A histidine sits in a loop at the edge of this binding site on a GrdX family protein from Catonella, beside a helix that presents a row of hydrophobic side chains. A 63-residue minibinder was modelled against this surface. Every structure and every gain or loss in binding described here came from computation, and none was checked by experiment.

Target sequence: MKKKEVLIVTNNPLVKEKIGDSYNIDFIDGGIQDVMEKLRDMIHKGSKLLTHPLSGSVKPGQTPYKSVMIHVVEGNVDADSLLMIEDAIDNCKKFVKRVDEFREGTDEDKRFIDFTLISSGIESFEALK

Starting binder sequence: NDEDEEERKKRRLIYKNFPRLASLLMELLVRMRKRGESSEKLRKEVRKVVRKENKKLLKKLQQ

Predicted structure:
């Protein structure tokens, strides 16, 4: 898999700023739901998730930022990617209603954490052979 | 075949690690901000945690 076949779908401007020279960026001017829906559309066309779309926190609504790495390819729908993105969208709907404001940390902190997460995912991906 | 299965196992290790790391970092954010720690100190601790967890994941991927 070549680097040019990788797309990072993100609403995080720090990710666009720091990673955009190295990887293709699809910057979404919107919320986490908008990021998830873009990923779902790509998955239905055959693209495959490279990082998990959920942040893993059971404390939902802690961050407005989401960055996900996806392999851009056309073909049959990848079952694993489809299950992950549908679960992520369902999770997002449940938790957006519970938290309208983020309680802890600055916006800059949350941008940094999301950037650090996707950077870790990129490093892990690049270590695969 | 065996190569596809091994690749899927490595992919699953990466998938499983990402939500776990996200939870660790959000817990760190909440704890440090409740204590009034600076953003600079928070960023340093975040980098430290990520580096440690990345080393663990890379070891698992090499097995």
């Amino acid at each position: 898999m070549k680097k040019k076949e990788v797309l990072i779908v993100t609403n995080n401007p720090l990710v666009k700023e720091k990673i955009g020279d190295s990887y293709n960026i699809d910057f979404i001017d919107g919320g986490i739901q908008d990021v998830m829906e873009k990923l779902r559309d790509m998955i239905h066309k055959g693209s495959k998730l490279l990082t998990h779309p959920l942040s893993g926190s059971v404390k939902p609504g802690q961050t407005p930022y989401k960055s996900v790495m996806i392999h851009v390819v056309e073909g049959n729908v990848d079952a694993d990617s489809l299950l992950m993105i549908e679960d992520a969208i369902d999770n997002c709907k449940k938790f957006v209603k519970r938290v309208d404001e983020f309680r802890e940390g600055t916006d800059e902190d949350k941008r940094f954490i999301d950037f650090t997460l996707i950077s870790s995912g990129i490093e892990s991906f690049e270590a695969l052979k | 075949n065996d190569e596809d299965e091994e690749e899927r196992k490595k992919r699953r290790l990466i998938y499983k690690n990402f939500p776990r790391l996200a939870s660790l970092l959000m817990e760190l954010l909440v704890r440090m901000r409740k204590r009034g720690e600076s953003s600079e100190k928070l960023r340093k601790e975040v980098r430290k945690v990520v580096r440690k967890e990345n080393k663990k994941l890379l070891k698992k991927l090499q097995q």

The binder's first helix ran past target His52 and along target Leu117 and Ile113, while its second helix lay against target Phe112 and Thr116. Each design was made by swapping binder residues in the template, meaning the best design up to that point.

## Design 1: Pro19 to Asp

Pro19, in the binder's first helix, rested against target His52 and was swapped for Asp. The design was predicted to bind more tightly and became the template. Asp19 kept the His52 contact and added a hydrogen bond to target Ser55, although binder Ala22 and Leu25 lost some packing. Proline lacks the backbone NH that a helix uses for hydrogen bonding, so its removal may have mattered as much as the new side chain.

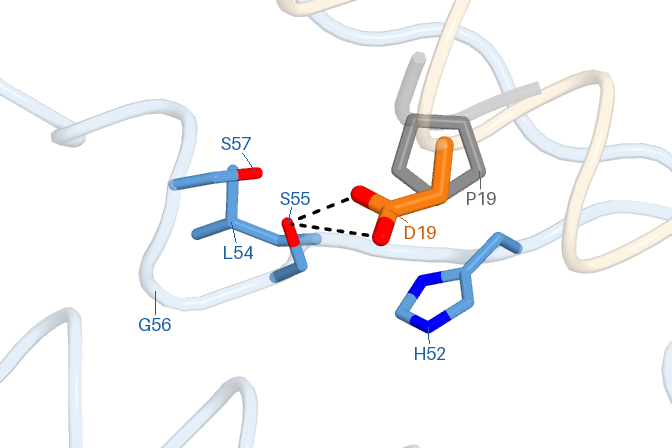
Pro19 to Asp near target His52 and Ser55, with the old side chain gray, the new one orange and target residues blue. The close-ups each come from a single predicted structure, whose polar contacts are dashed; the discussion ignores those that don't recur across predictions.

## Design 2: Positions 15, 18 and 58

This design combined Tyr15 to Asn, Phe18 to Leu and Leu58 to Lys. Tyr15 had hydrogen-bonded to the backbone of target Leu49 and lain against Leu49 through His52 and Met84. Phe18 had touched target Thr51, His52, Leu117, Ile118 and Gly121, while Leu58, in the second helix, only grazed target Ala127.

Computed binding went up, and all three swaps entered the template. Asn15 hydrogen-bonded to the target backbone at Leu50 and His52, Leu18 met target Thr51, Ser120 and Gly121, and Lys58 made no lasting contact. Binder Asp19 shifted its hydrogen bond to target His52. Smaller side chains may have let the helix settle against the loop, but no single swap could be credited.

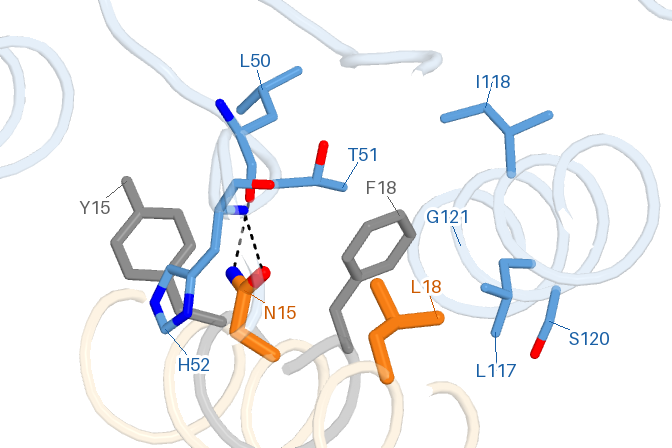
Tyr15 to Asn and Phe18 to Leu, with target Leu50, Thr51, His52, Ser120 and Gly121.

## Design 3: Asn15 to His

Asn15, which bonded to the backbone of target Leu50 and His52, was changed to His. Predicted binding weakened, and the template kept Asn. His15 retained only the Leu50 bond, and the hydrogen bond from binder Asp19 moved back to target Ser55. The ring probably could not reproduce the geometry with which the small amide reached both backbone sites.

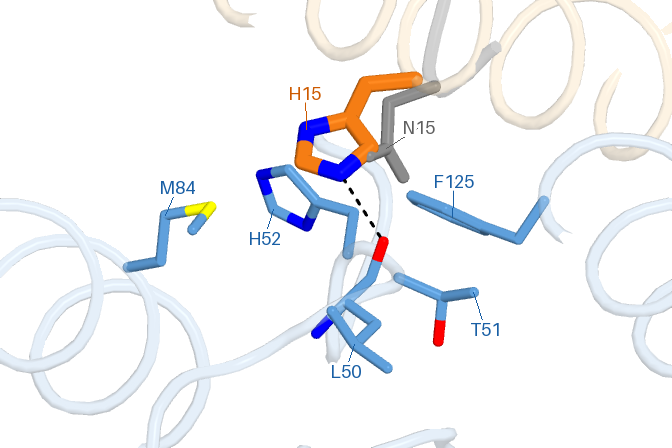
Asn15 to His beside target Leu50, Thr51 and His52.

## Design 4: Asn54 to Ser

In the second helix, Asn54 to Ser shortened a side chain that hydrogen-bonded to target Ser120. The swap was predicted to be tolerated, with no gain to carry forward. Ser54 only brushed Ser120, suggesting that the original bond contributed little.

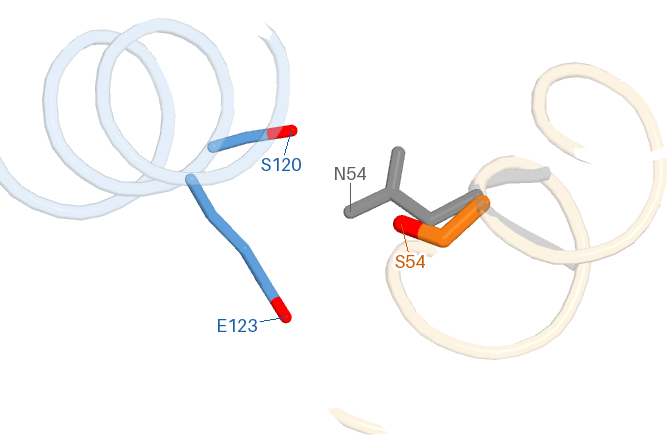
Asn54 to Ser near target Ser120 and Glu123.

## Design 5: Asp19 to Glu

Asp19 hydrogen-bonded to target His52 and touched Ser55; Glu offered the same charge on a longer chain. Computed binding stayed about level, and the template stood. Glu19 lost the bond and merely skimmed target Ser55, Gly56 and Ser57, so the link to His52 appeared dispensable.

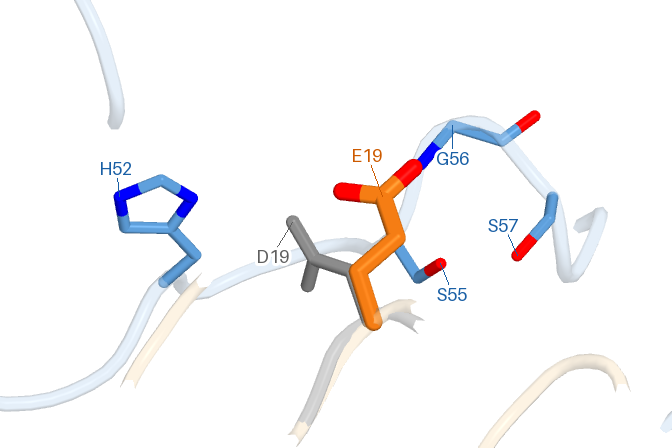
Asp19 to Glu with target His52, Ser55, Gly56 and Ser57.

## Design 6: Positions 25, 26 and 43

Leu25 to Glu, Met26 to Glu and Arg43 to Leu were made together. On the target, Leu25 had covered Ile113 and Leu117, Met26 had met Val58, Gln62 and Ile113, and Arg43 had leaned on Phe112.

The combination was predicted to be severely damaging and was discarded. The binder could no longer be placed reliably, so no new contacts could be assigned. A likely cause was the cost of stripping water from two carboxylates against a largely hydrophobic surface, although the swaps were not tested separately.

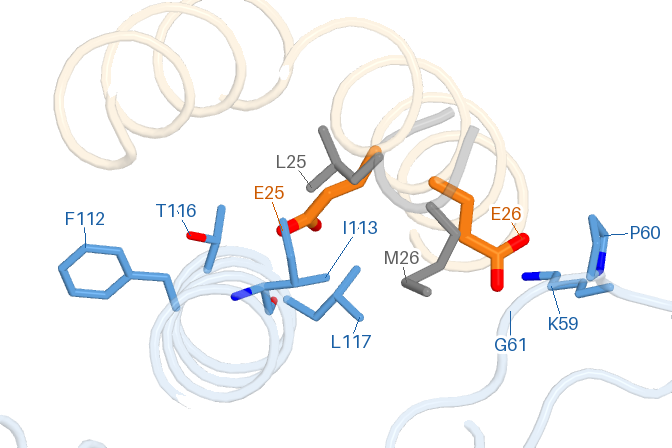
Leu25 to Glu and Met26 to Glu, with target Phe112, Ile113, Thr116 and Leu117.

## Design 7: Asp19 to Gln

Asp19 to Gln put a neutral amide in place of the acid that contacted target His52 and Ser55. The design was predicted to bind about as well as the template, which was retained. Gln19 made only a glancing contact with Ser55. Since Asp, Glu and Gln performed alike, the earlier gain here probably owed more to removing proline than to a particular charge or bond.

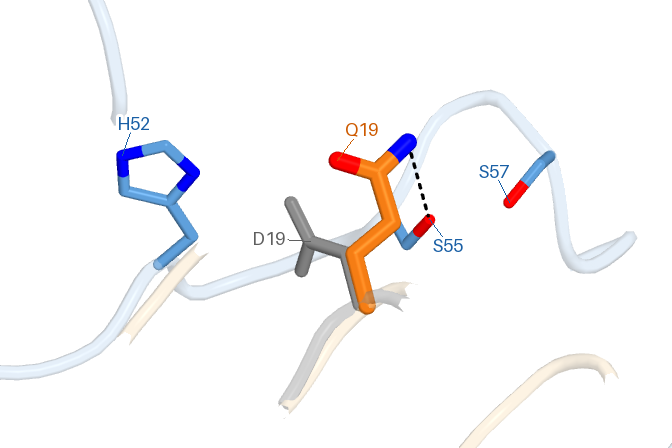
Asp19 to Gln near target His52, Ser55 and Ser57.

## Design 8: Positions 11, 21 and 43

The swaps were Arg11 to Phe, Leu21 to Ser and Arg43 to Leu. Arg11 had rested on target Phe125 and Arg43 on target Phe112, while Leu21 lightly touched target Leu117 and Ser120.

Computed binding went down, and none was kept. Phe11 lay on target Leu50 and Met84, Ser21 scarcely reached Leu117, and Leu43 stayed on Phe112. Binder Asp19 and Ser39 lost their hydrogen bonds to the target, despite some added packing along the second helix. Serine's low helix propensity may have contributed, but the contacts did not single out a cause.

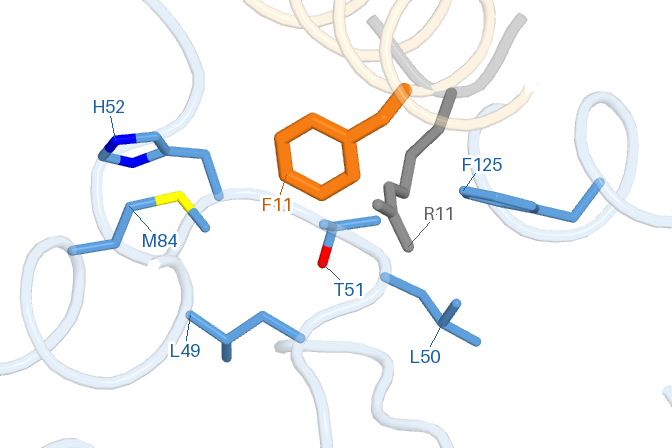
Arg11 to Phe among target Leu50, Met84 and Phe125.

## Design 9: Arg43 to Lys

Arg43, lying against target Phe112 from the second helix, was swapped for Lys. Predicted binding hardly changed, so Arg stayed. Lys43 preserved the Phe112 contact and formed a salt bridge with target Glu108. Exposed salt bridges often yield little because water competes for both partners, and lost packing around target Glu104 may have offset any benefit.

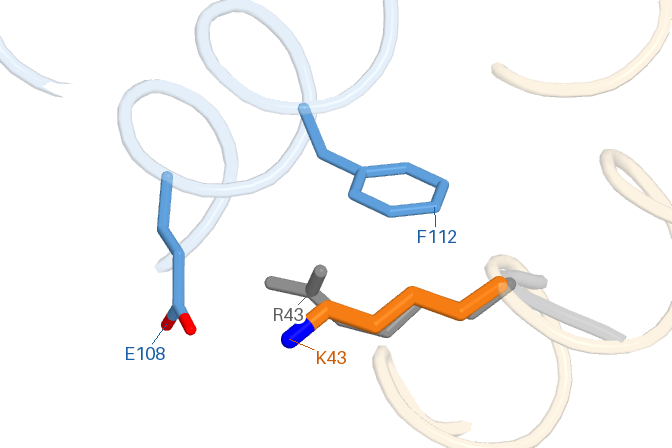
Arg43 to Lys with target Glu108 and Phe112.

## Design 10: Positions 39, 42 and 61

The second helix received Ser39 to Asn, Leu42 to Ala and Leu61 to Val. Ser39 had hydrogen-bonded to target Asp109, Leu42 had pressed against the same residue, and Leu61 had touched target Leu128.

This design was predicted to bind more weakly and was set aside. Asn39 only grazed target Glu108, Ala42 had no consistent partner, and Val61 still reached Leu128. A looser hold on Asp109 was a plausible explanation, though contacts also shifted along the first helix.

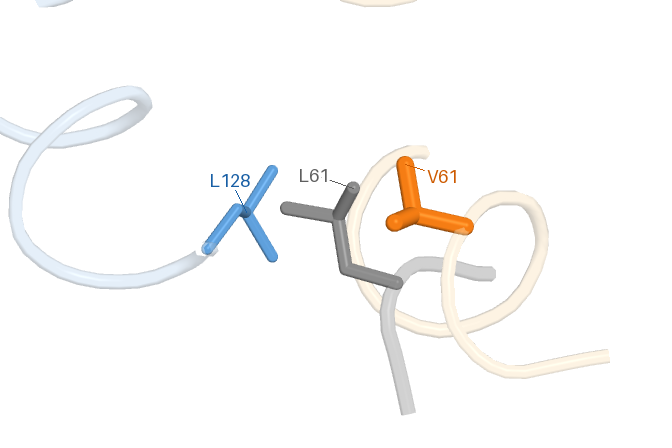
Leu61 to Val beside target Leu128.

## Design 11: Ala22 to Gly

Ala22 to Gly removed a first-helix methyl group that touched target Leu117. The swap was predicted to be tolerated but was not adopted. Gly22 made faint contact with target Val58 and Leu117, suggesting that the methyl group was a minor contributor. The hydrogen bond between binder Ser39 and target Asp109 also disappeared without evident cost.

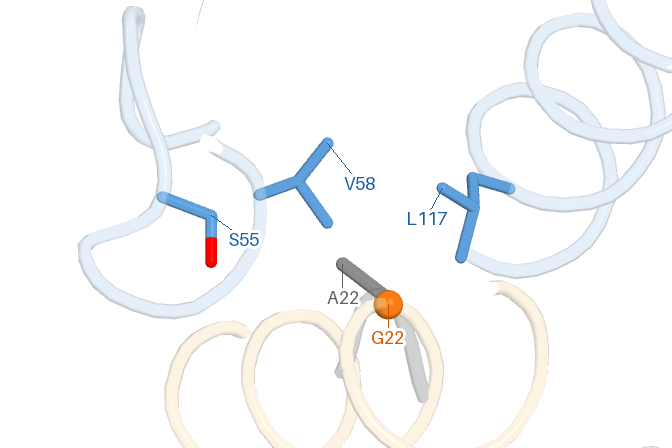
Ala22 to Gly near target Ser55, Val58 and Leu117.

## Design 12: Asn15 to Glu

Asn15 to Glu replaced the amide bonded to the backbone of target Leu50 and His52 with a longer, charged side chain. Computed binding fell, leaving the template unchanged. Glu15 made neither bond and only brushed target Leu50 and Met84. A carboxylate cannot donate a hydrogen bond, which probably made it a poor partner for this stretch of backbone, and it supplied little packing in return.

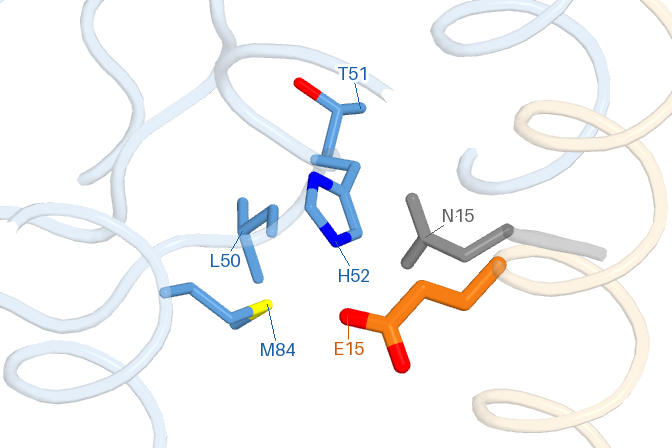
Asn15 to Glu with target Leu50, Thr51, His52 and Met84.

## Design 13: Leu61 to Phe

Near the binder's C terminus, Leu61 touched target Leu128 and was swapped for Phe. There was no appreciable change in predicted binding, and the template kept Leu. The ring met the same residue and found no further partner, so extra bulk seemed to offer little at this edge.

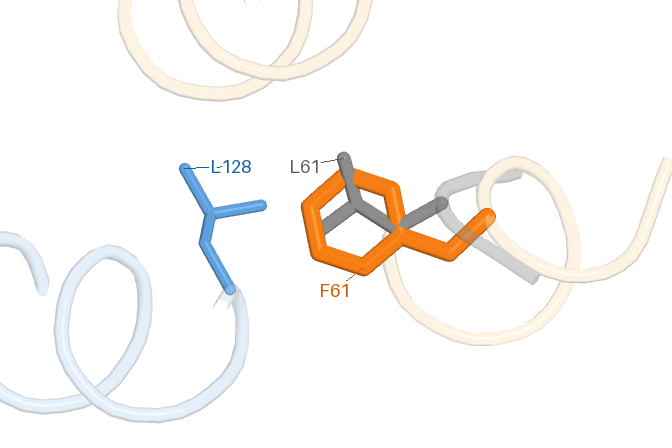
Leu61 to Phe beside target Leu128.

## Design 14: Positions 25, 29 and 33

Leu25 to Tyr, Leu29 to Tyr and Arg33 to Ala altered successive turns of the first helix. Leu25 had contacted target Ile113 and Leu117, and Leu29 target Gly105, Asp109 and Ile113. Arg33 had touched Gly105 and formed a salt bridge with Asp109.

Computed binding dropped sharply, and the design was not kept. Both tyrosines nevertheless made broad contacts, with Tyr29 hydrogen-bonding to the backbone of target Glu104. Ala33 touched Glu104 but could form no salt bridge, although binder Arg43 gained one with Asp109. Binder Met26 lost its contact with target Ile113. Crowding by the rings, the loss of Arg33, or both may have outweighed the added contacts.

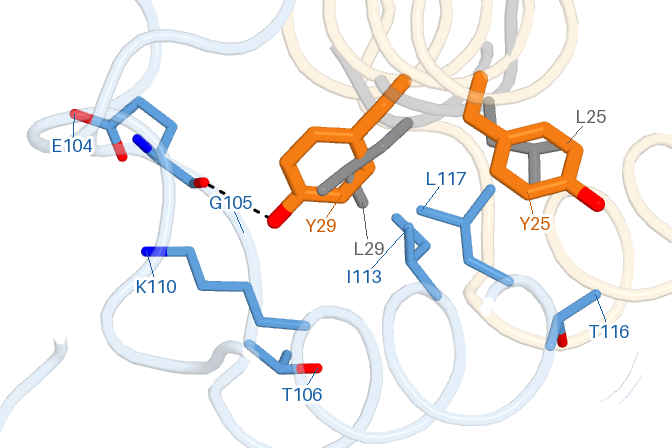
Leu25 to Tyr and Leu29 to Tyr, with target Glu104, Gly105, Ile113 and Leu117.

## Design 15: Lys10 to Trp

Lys10, early in the first helix, lay against target Leu128 and was changed to Trp. The swap was predicted to be neutral and was not carried forward. Trp10 likewise rested on Leu128 alone. As at position 61, a large aromatic group apparently found nothing more to grip.

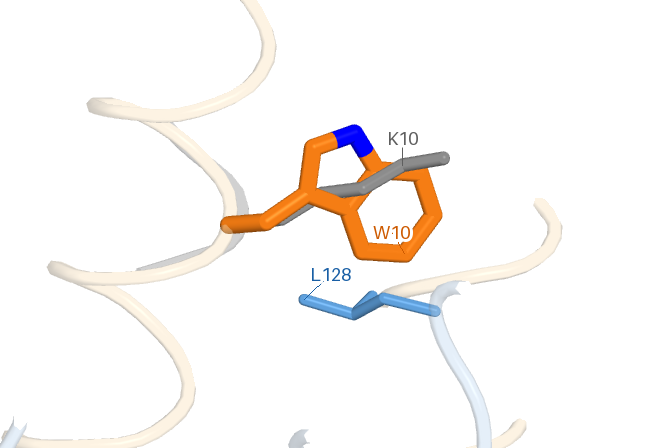
Lys10 to Trp beside target Leu128.

## Design 16: Leu21 to Trp

Leu21 to Trp enlarged a side chain that only skimmed target Leu117 and Ser120. Weaker binding was predicted, so Leu remained. Trp21 settled against Ser120 and the second helix gained some packing, but binder Leu18 lost contact with target Thr51. The indole may have disturbed the neighbouring fit, though the contacts gave no clear explanation.

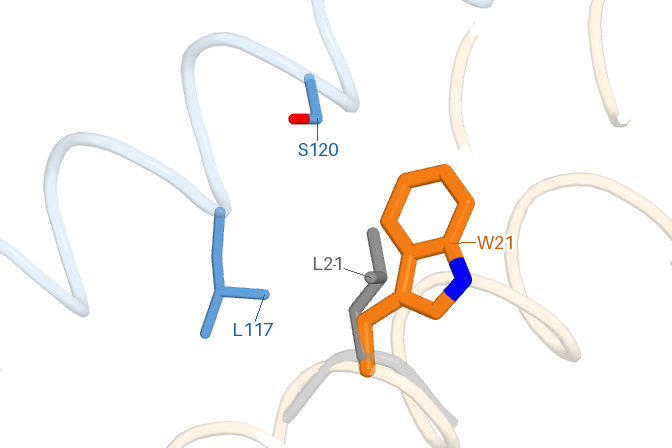
Leu21 to Trp near target Leu117 and Ser120.

## Design 17: Positions 15, 23 and 26

This design joined Asn15 to Arg, Ser23 to His and Met26 to Phe. Asn15 had bonded to the backbone of target Leu50 and His52, Ser23 had grazed target Ser57 and Val58, and Met26 had touched target Val58, Gln62 and Ile113.

Computed binding held roughly steady, and the template was retained. Arg15 lay along target Leu50, Thr51 and His52 without the backbone bonds. His23 met target Ser57, and Phe26 contacted target Val58, Thr63 and Ile113. Packing by any of the three may have made up for the lost bonds, so Arg alone could not be judged equal to Asn.

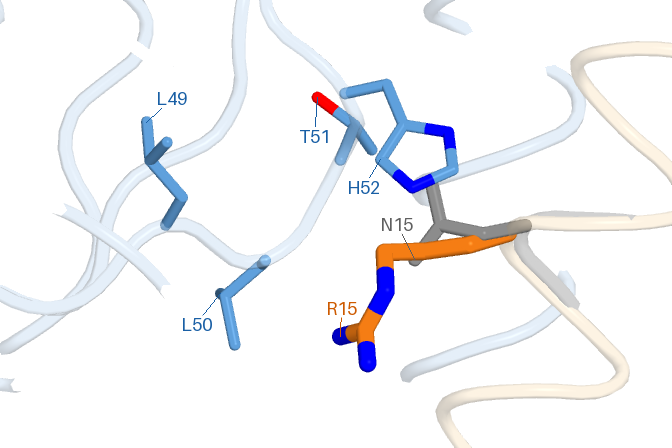
Asn15 to Arg along target Leu49, Leu50, Thr51 and His52.

## What the predictions favored

The best design overall was Design 2, which carried Tyr15 to Asn, Phe18 to Leu, Pro19 to Asp and Leu58 to Lys. It was predicted to bind far more tightly than the starting binder, and its interface was modelled with confidence.

Final binder sequence: NDEDEEERKKRRLINKNLDRLASLLMELLVRMRKRGESSEKLRKEVRKVVRKENKKLKKKLQQ

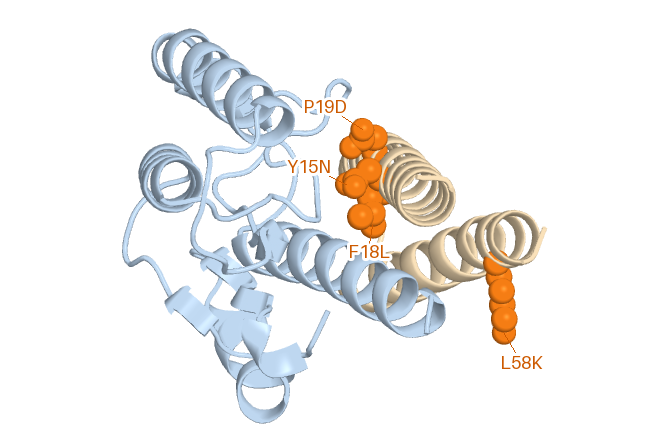
The whole final complex, with the target pale blue, the binder pale orange and the side chains that differ from the start as orange spheres.

At the target's His52 loop, the predictions favored a small amide at binder position 15 that could bond to the backbone, accompanied by Leu18. His and Glu were poorer at 15, and Arg kept pace in a design with two other swaps. Position 19 accepted Asp, Glu or Gln, with proline the residue to avoid.

Around target Ile113 and Leu117, they favored nonpolar side chains, namely binder Leu25, Met26 and Leu29, with Phe26 tolerated in combination. Binder Arg33, Ser39 and Leu42 surrounded the adjacent target Asp109. The largest predicted losses came from combined swaps that put acids at 25 and 26, or tyrosines at 25 and 29 while removing Arg33.

Binder positions 10, 22, 43, 54 and 61 each tolerated a single swap without predicted gain, whereas position 21 fared better with Leu than with Trp. Overall, the predictions favored a polar fit to the loop and compact hydrophobic packing on the target helix, and they did not reward extra bulk or added contacts for their own sake.